Substitutions in a minibinder against ribosomal protein uL10

Target, bacterial large ribosomal subunit protein uL10: MIKSEKQAIIERLQERFQDSAAAICVEFRGVNVEKVTRFRRELQQSAGEYQVVKNTLAKRAIRATRFQALDPLLSGPTGIVFCPTDVAAAAKVVTKFVEDTNGAFAIKGGVVDGALFDAKGIQQVATLPPRQELLARLVAGLQSPISGLVGALQGVIREYVFTLQAVADQRANAAPSE

Starting binder, 71 residues: SMSEEELKMNLKPMALYLKIVIEALEDAIEIYEKMNKKPGISDKQVKKNKKLIKQYKKDRKFAKELLKEVS

Predicted complex (target, then binder):
Amino acid sequence: MIKSEKQAIIERLQERFQDSAAAICVEFRGVNVEKVTRFRRELQQSAGEYQVVKNTLAKRAIRATRFQALDPLLSGPTGIVFCPTDVAAAAKVVTKFVEDTNGAFAIKGGVVDGALFDAKGIQQVATLPPRQELLARLVAGLQSPISGLVGALQGVIREYVFTLQAVADQRANAAPSE
Amino acid sequence: SMSEEELKMNLKPMALYLKIVIEALEDAIEIYEKMNKKPGISDKQVKKNKKLIKQYKKDRKFAKELLKEVS
Repeated sequence: MIKSEKQAIIERLQERFQDSAAAICVEFRGVNVEKVTRFRRELQQSAGEYQVVKNTLAKRAIRATRFQALDPLLSGPTGIVFCPTDVAAAAKVVTKFVEDTNGAFAIKGGVVDGALFDAKGIQQVATLPPRQELLARLVAGLQSPISGLVGALQGVIREYVFTLQAVADQRANAAPSE
Repeated sequence: SMSEEELKMNLKPMALYLKIVIEALEDAIEIYEKMNKKPGISDKQVKKNKKLIKQYKKDRKFAKELLKEVS
């Protein structure tokens, strides 16, 4: 591949990243062609796109962008799911495909709004209600599901923040190992 | 028990969900505010819409406060 062809690929990848709210990094080995074709079609319904990438070119494409945190995930046989807007919908399609392929397709993680997520975090994102569903409920005046959901999140969030503070306090009070 | 890094990673999906909820609330507030400005809307419907707007603004404020806690 000549230098001008590599640069063109890098620039196209940069454009796709720029147009995306999120990117999910996946690893694949020996995936059935029919299953991959169906996966691409399902992603297109969520306005997502799957592309196999050369890691050295992808690493160059993400430099100095909000996706630079993807760098450690770009090793081995790598594909990227670009998510223009609805990351939860795209994550659902990816998670289902991982299950359908019995481990031939695996989530490595992703970057959403500049923040790195591991594979477990992407799977949790897949469980979120879609933005359009939340908006439809709110426009219909069904406010109780939203209030209850925010309240439930408060309990979980404060438990994690409390635990992080306790760990930090314990480290500050512990004798240094060196 | 979870490591500090594992706990921080669990907060990231929750922060994302709060952002999605805030955006949906902002959109819904805007829709109802525009509806109240349309000619021909009844006073009864305006009053109903204002109650929803008030509640959604309260929910948005609460979600933003939680988002600050996880950021």

The site was a largely helical, hydrophobic surface. The binder's first helix ran past target Leu164 and Tyr160, then Phe117 on a strand, then Arg131, Leu135 and Leu138. Its second helix lay along target Gly141, Ser147 and Val150. All structures and binding effects here were computed, not measured. Substitutions are always in the binder, and residues numbered above 71 are always the target's.

Leu11Lys/Glu23Gln had a likely negative binding outlook against the starting design. Leu11 had rested against target Ile157 and Tyr160, while Glu23 only grazed Arg131. The candidate could not be placed reliably. A charge on that hydrophobic patch was a plausible cause, though untested alone.

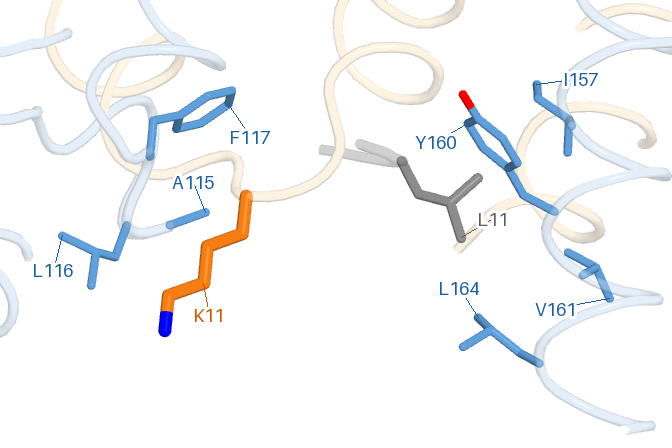
Leu11Lys overlaid on the earlier pose near target Ile157 and Tyr160, with the old side chain gray, the new one orange and target residues blue. The close-ups each come from a single predicted structure, whose polar contacts are dashed; the text counts only contacts that most of the models share.

Our model suggested that Asp59Gln hindered recognition of the target. Asp59 had hydrogen-bonded to target Ser147, and with glutamine no dependable pose emerged. The longer, neutral side chain may have suited that bond poorly.

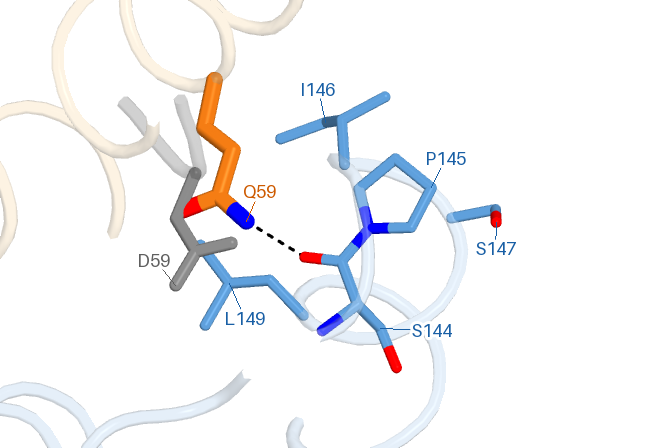
Asp59Gln beside target Ile146 and Ser147.

The predicted binding call for Met9Val/Ala24Ser was a loss. Met9 had lain against target Phe117 and Asp118, and Ala24 against Leu134. The new pose was uncertain. Shorter reach at 9 or a hydroxyl beside a leucine could each have been responsible.

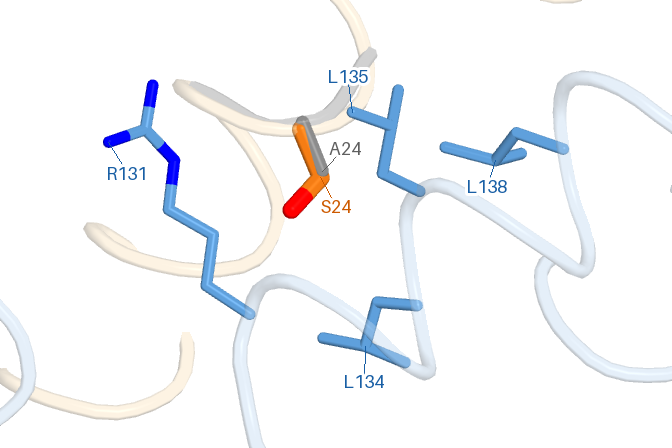
Ala24Ser near target Arg131, Leu134 and Leu138.

For Leu7Tyr/Lys12Arg, the computed outlook was positive, and it became the running best. Tyr7 kept leucine's contacts with target Tyr160, Thr163 and Leu164. Arg12 kept lysine's contact with Phe117 and its hydrogen bond to the Leu116 backbone, and also reached Ala115. Either substitution could have supplied the gain.

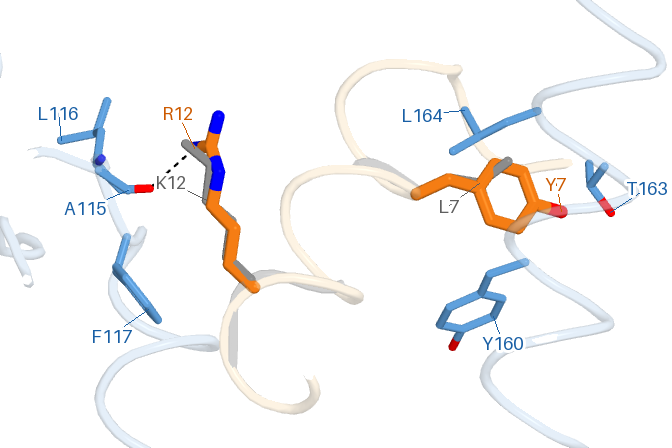
Leu7Tyr and Lys12Arg with target Tyr160, Leu164, Leu116 and Phe117.

Modelling suggested that Tyr7Leu/Asn10Ala/Pro13Val enhanced recognition, and all three were carried forward. The restored Leu7 had the same partners as tyrosine, and Ala10 still met target Tyr160. Val13 added Leu128 to proline's contacts with Phe117, Gly121 and Gln124. Removing proline restores a backbone NH and may have steadied the helix, though no substitution was isolated.

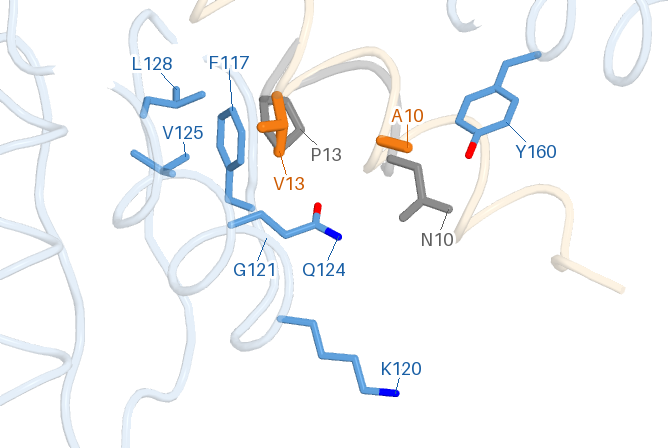
Pro13Val and Asn10Ala with target Phe117, Gln124, Leu128 and Tyr160.

The predicted call for Met14Leu was no change, so methionine stayed. Leucine exchanged contacts with target Val156, Ile157 and Tyr160 for Leu153. Binder Phe62 gained Ile146, while Glu4 lost its salt bridge to Arg171. This nonpolar stretch apparently accepted either side chain.

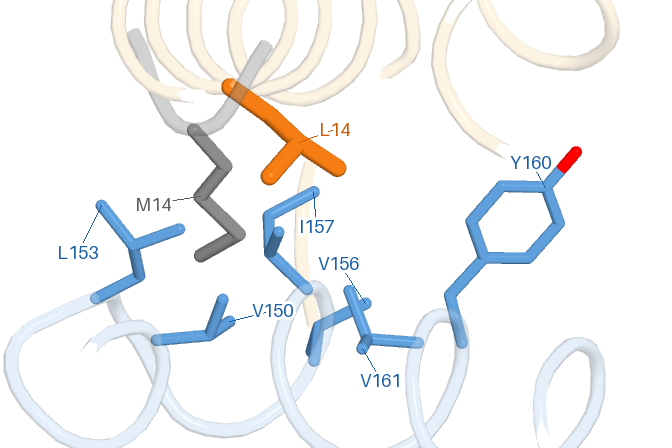
Met14Leu among target Leu153, Val156, Ile157 and Tyr160.

Ala63Met had a likely neutral binding outlook and was not kept. Methionine settled against target Val150, which alanine had only brushed, but binder Leu66 lost Val150 and Phe62 lost Gly151. The added bulk seemed merely to redistribute contact.

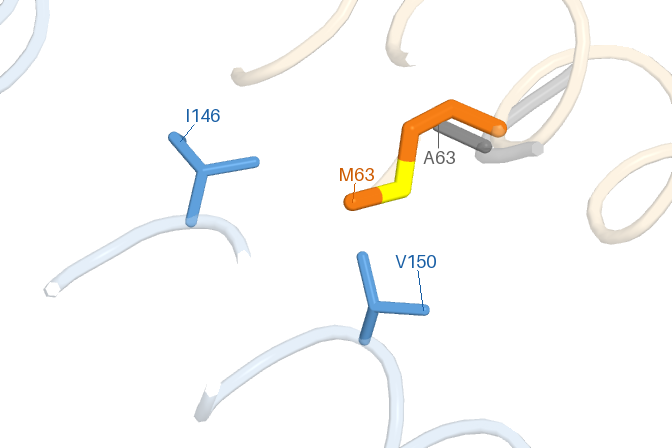
Ala63Met beside target Ile146 and Val150.

Our model suggested that Val13Ile/Tyr56Arg hindered recognition. Ile13 lost target Gly121. Arg56 retained tyrosine's contact and backbone hydrogen bond with Leu138 and added a bond to the Leu142 backbone. Near the binder's N terminus, Met2 and Glu4 lost contacts. The extra hydrogen bond evidently did not offset the other changes.

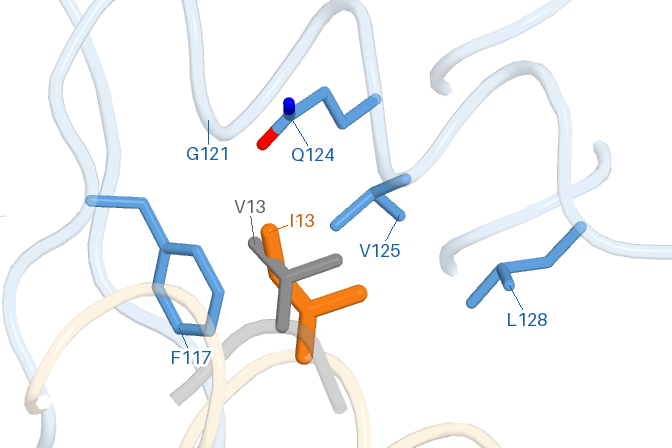
Val13Ile among target Phe117, Gly121, Gln124 and Leu128.

The computed call for Val13Ala/Phe62His was a large loss. Ala13 scarcely reached target Phe117, Gln124 and Leu128, all of which valine had contacted. His62 kept Val150 and hydrogen-bonded to Gln154 but lost Gly151. An underfilled space at 13 was a reasonable explanation, though histidine may have contributed.

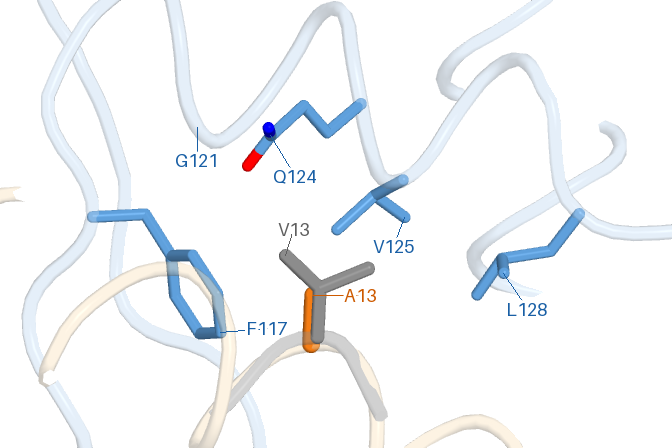
Val13Ala among target Phe117, Gln124 and Leu128.

For Val13Ile/Tyr32Asn/Phe62Asn, the predicted outlook was negative. Ile13 again lacked target Gly121. Asn32 gave up tyrosine's contact and backbone hydrogen bond with Val139, and Asn62 only skimmed Val150. Small amides probably covered these valines poorly, but the cost could not be assigned.

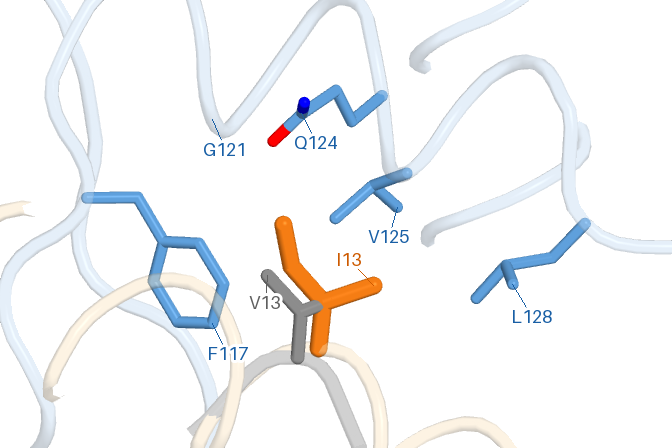
Val13Ile near target Phe117, Gly121 and Val125.

Modelling suggested that Arg12Ala/Leu18Lys severely hindered recognition. Arg12 had engaged target Phe117 and the Leu116 backbone, while Leu18 sat just at the edge of Leu153 and Ile157. No credible complex was obtained. Uncovering Phe117 and bringing charge toward nonpolar residues were both possible causes.

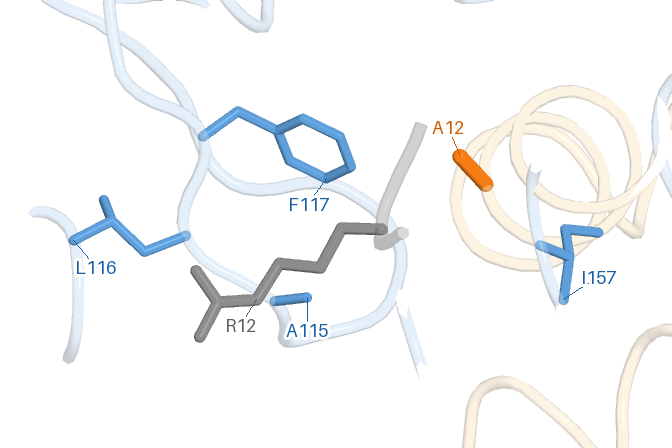
Arg12Ala overlaid on the earlier pose near target Leu116 and Phe117.

The predicted call for Leu7Val was no change, and leucine remained. Valine held target Tyr160 and Leu164 but let go of Thr163. Position 7 therefore seemed tolerant of hydrophobic side chains of different sizes.

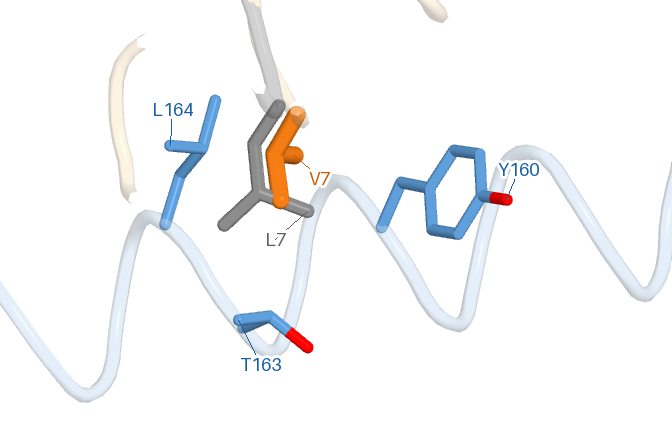
Leu7Val beside target Tyr160, Thr163 and Leu164.

Tyr32Leu had a likely positive binding outlook and became the running best. Leucine lost the hydrogen bond to the target Val139 backbone and made only faint contact with that residue. Binder Ile31 gained Leu135, while Glu4 lost Arg171, and Leu7 and Lys8 lost Leu164. The contacts did not readily explain the improvement, but the tyrosine's hydrogen bond was dispensable in the model.

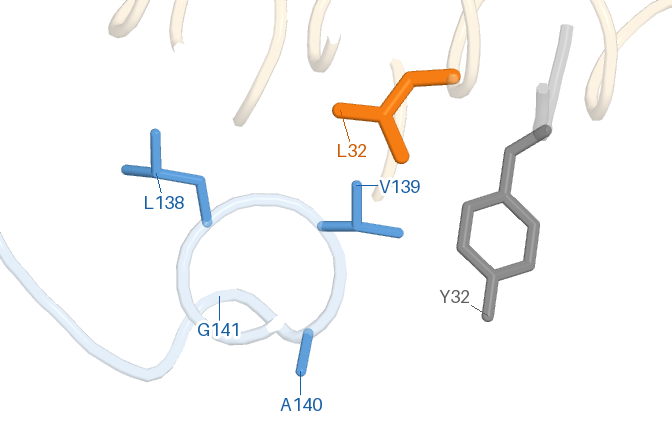
Tyr32Leu near target Leu138 and Val139.

Our model suggested that Phe62Asp/Val70Leu did not affect recognition, and neither was kept. Phe62 had by now been contacting target Ile146 and Ala168, whereas aspartate just grazed Val150. Leu70 reached Ile157, where valine had no lasting partner, and the N-terminal contacts with Leu164 and Arg171 returned. These gains may have masked a cost at 62.

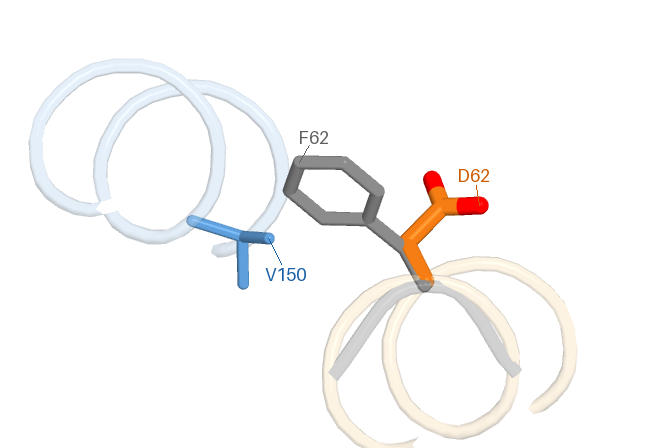
Phe62Asp near target Val150, with the old binder overlaid on the new pose.

The computed call for Leu52Lys/Tyr56Ala was a large loss. Lys52 traded contact with target Gly141 for a hydrogen bond to the Val139 backbone. Ala56 lost both the contact and the backbone hydrogen bond with Leu138. Removing tyrosine probably took away an anchor for the second helix, although lysine could have shared the cost.

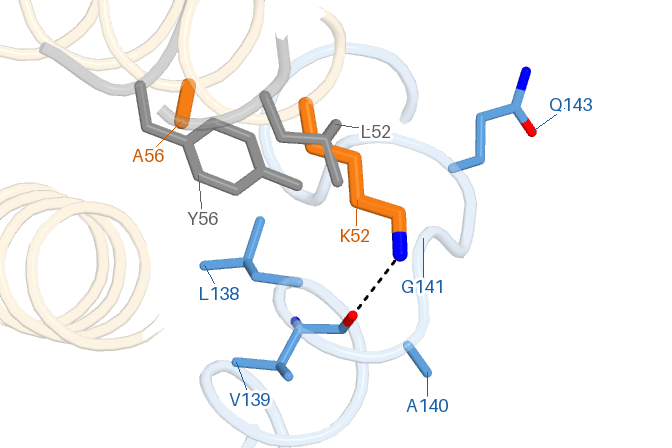
Leu52Lys and Tyr56Ala near target Leu138, Val139 and Gly141.

For Leu52Phe/Phe62Trp, the predicted outlook was strongly negative. Phe52 still met target Gly141, while Trp62 lay against Val150, Gly151 and Gln154 instead of Ile146 and Ala168. The larger rings may have shifted the second helix, but the contacts alone did not account for so large a drop.

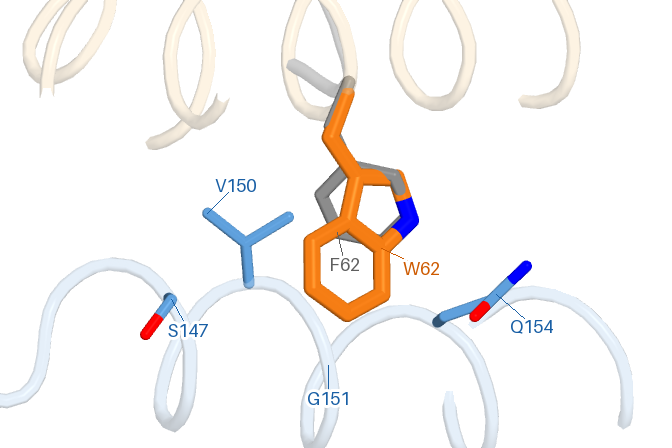
Phe62Trp near target Val150, Gly151 and Gln154, with the old binder overlaid on the new pose.

Modelling suggested that Arg12Leu/Leu18Met enhanced recognition, and the pair entered the running best. Leu12 gave up the hydrogen bond to the target Leu116 backbone but stayed against Phe117. Met18 reached Leu149, where leucine had lacked a stable contact. Read with Arg12Ala/Leu18Lys, this suggested that nonpolar coverage mattered more here than the hydrogen bond, without showing which position led.

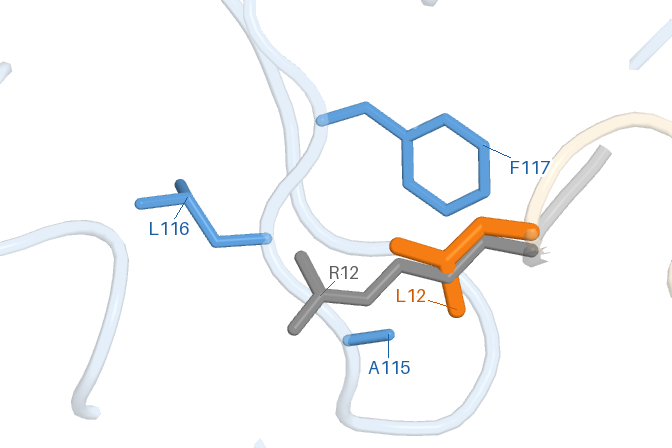
Arg12Leu beside target Ala115, Leu116 and Phe117.

The predicted call for Phe62Glu was a loss, so phenylalanine stayed. The ring had covered target Ile146 and Val150, while glutamate only brushed Ser147 and Val150. Contacts gained near the binder's N terminus did not compensate. A carboxylate seemed a poor match for this patch, consistent with Leu70 having offset Asp62 earlier.

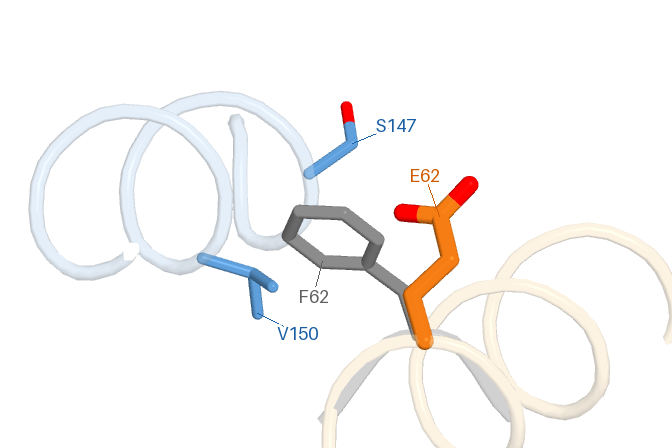
Phe62Glu near target Ser147 and Val150, with the old binder overlaid on the new pose.

The best design overall carried Asn10Ala/Lys12Leu/Pro13Val/Leu18Met/Tyr32Leu. It was predicted to bind far better than the start, with a confidently modelled interface.

Final binder: SMSEEELKMALLVMALYMKIVIEALEDAIEILEKMNKKPGISDKQVKKNKKLIKQYKKDRKFAKELLKEVS

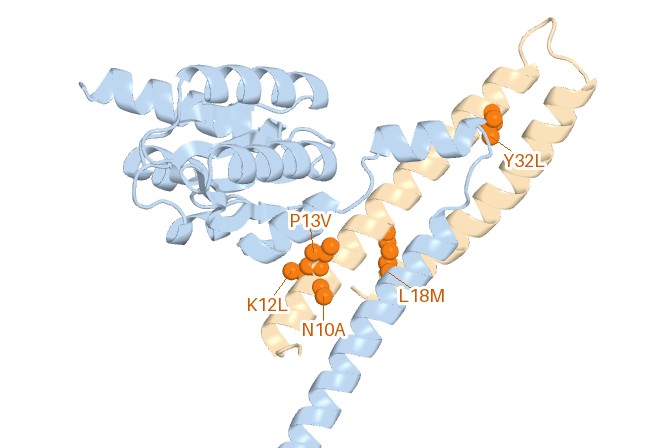
The final complex, with the target pale blue, the binder pale orange and side chains that differ from the start as orange spheres.

Overall, the predictions favored a continuous hydrophobic face on the binder's first helix. Leu12 and Val13 covered target Phe117, with Val13 also reaching Leu128. Met14 met Leu153 and Val156, Met18 met Leu149, and Leu32 met Val139. Unchanged Leu16, Tyr17, Leu25 and Ala28 completed that face, while Glu23 and Asp27 formed salt bridges with target Arg131. On the second helix, the predictions favored keeping Leu52 by target Gly141, Tyr56 at Leu138, aspartate at 59, and Phe62 over Ile146 and Val150. Positions 7, 14 and 63 tolerated the nonpolar alternatives tried.

The predictions argued against Asp59Gln and Phe62Glu individually. With less certainty, since these came in combinations, they disfavored lysine at 11, 18 or 52, alanine at 12, 13 or 56, isoleucine at 13, and larger rings at 52 and 62. Well-fitted nonpolar side chains generally fared better in the models than added hydrogen bonds or extra bulk.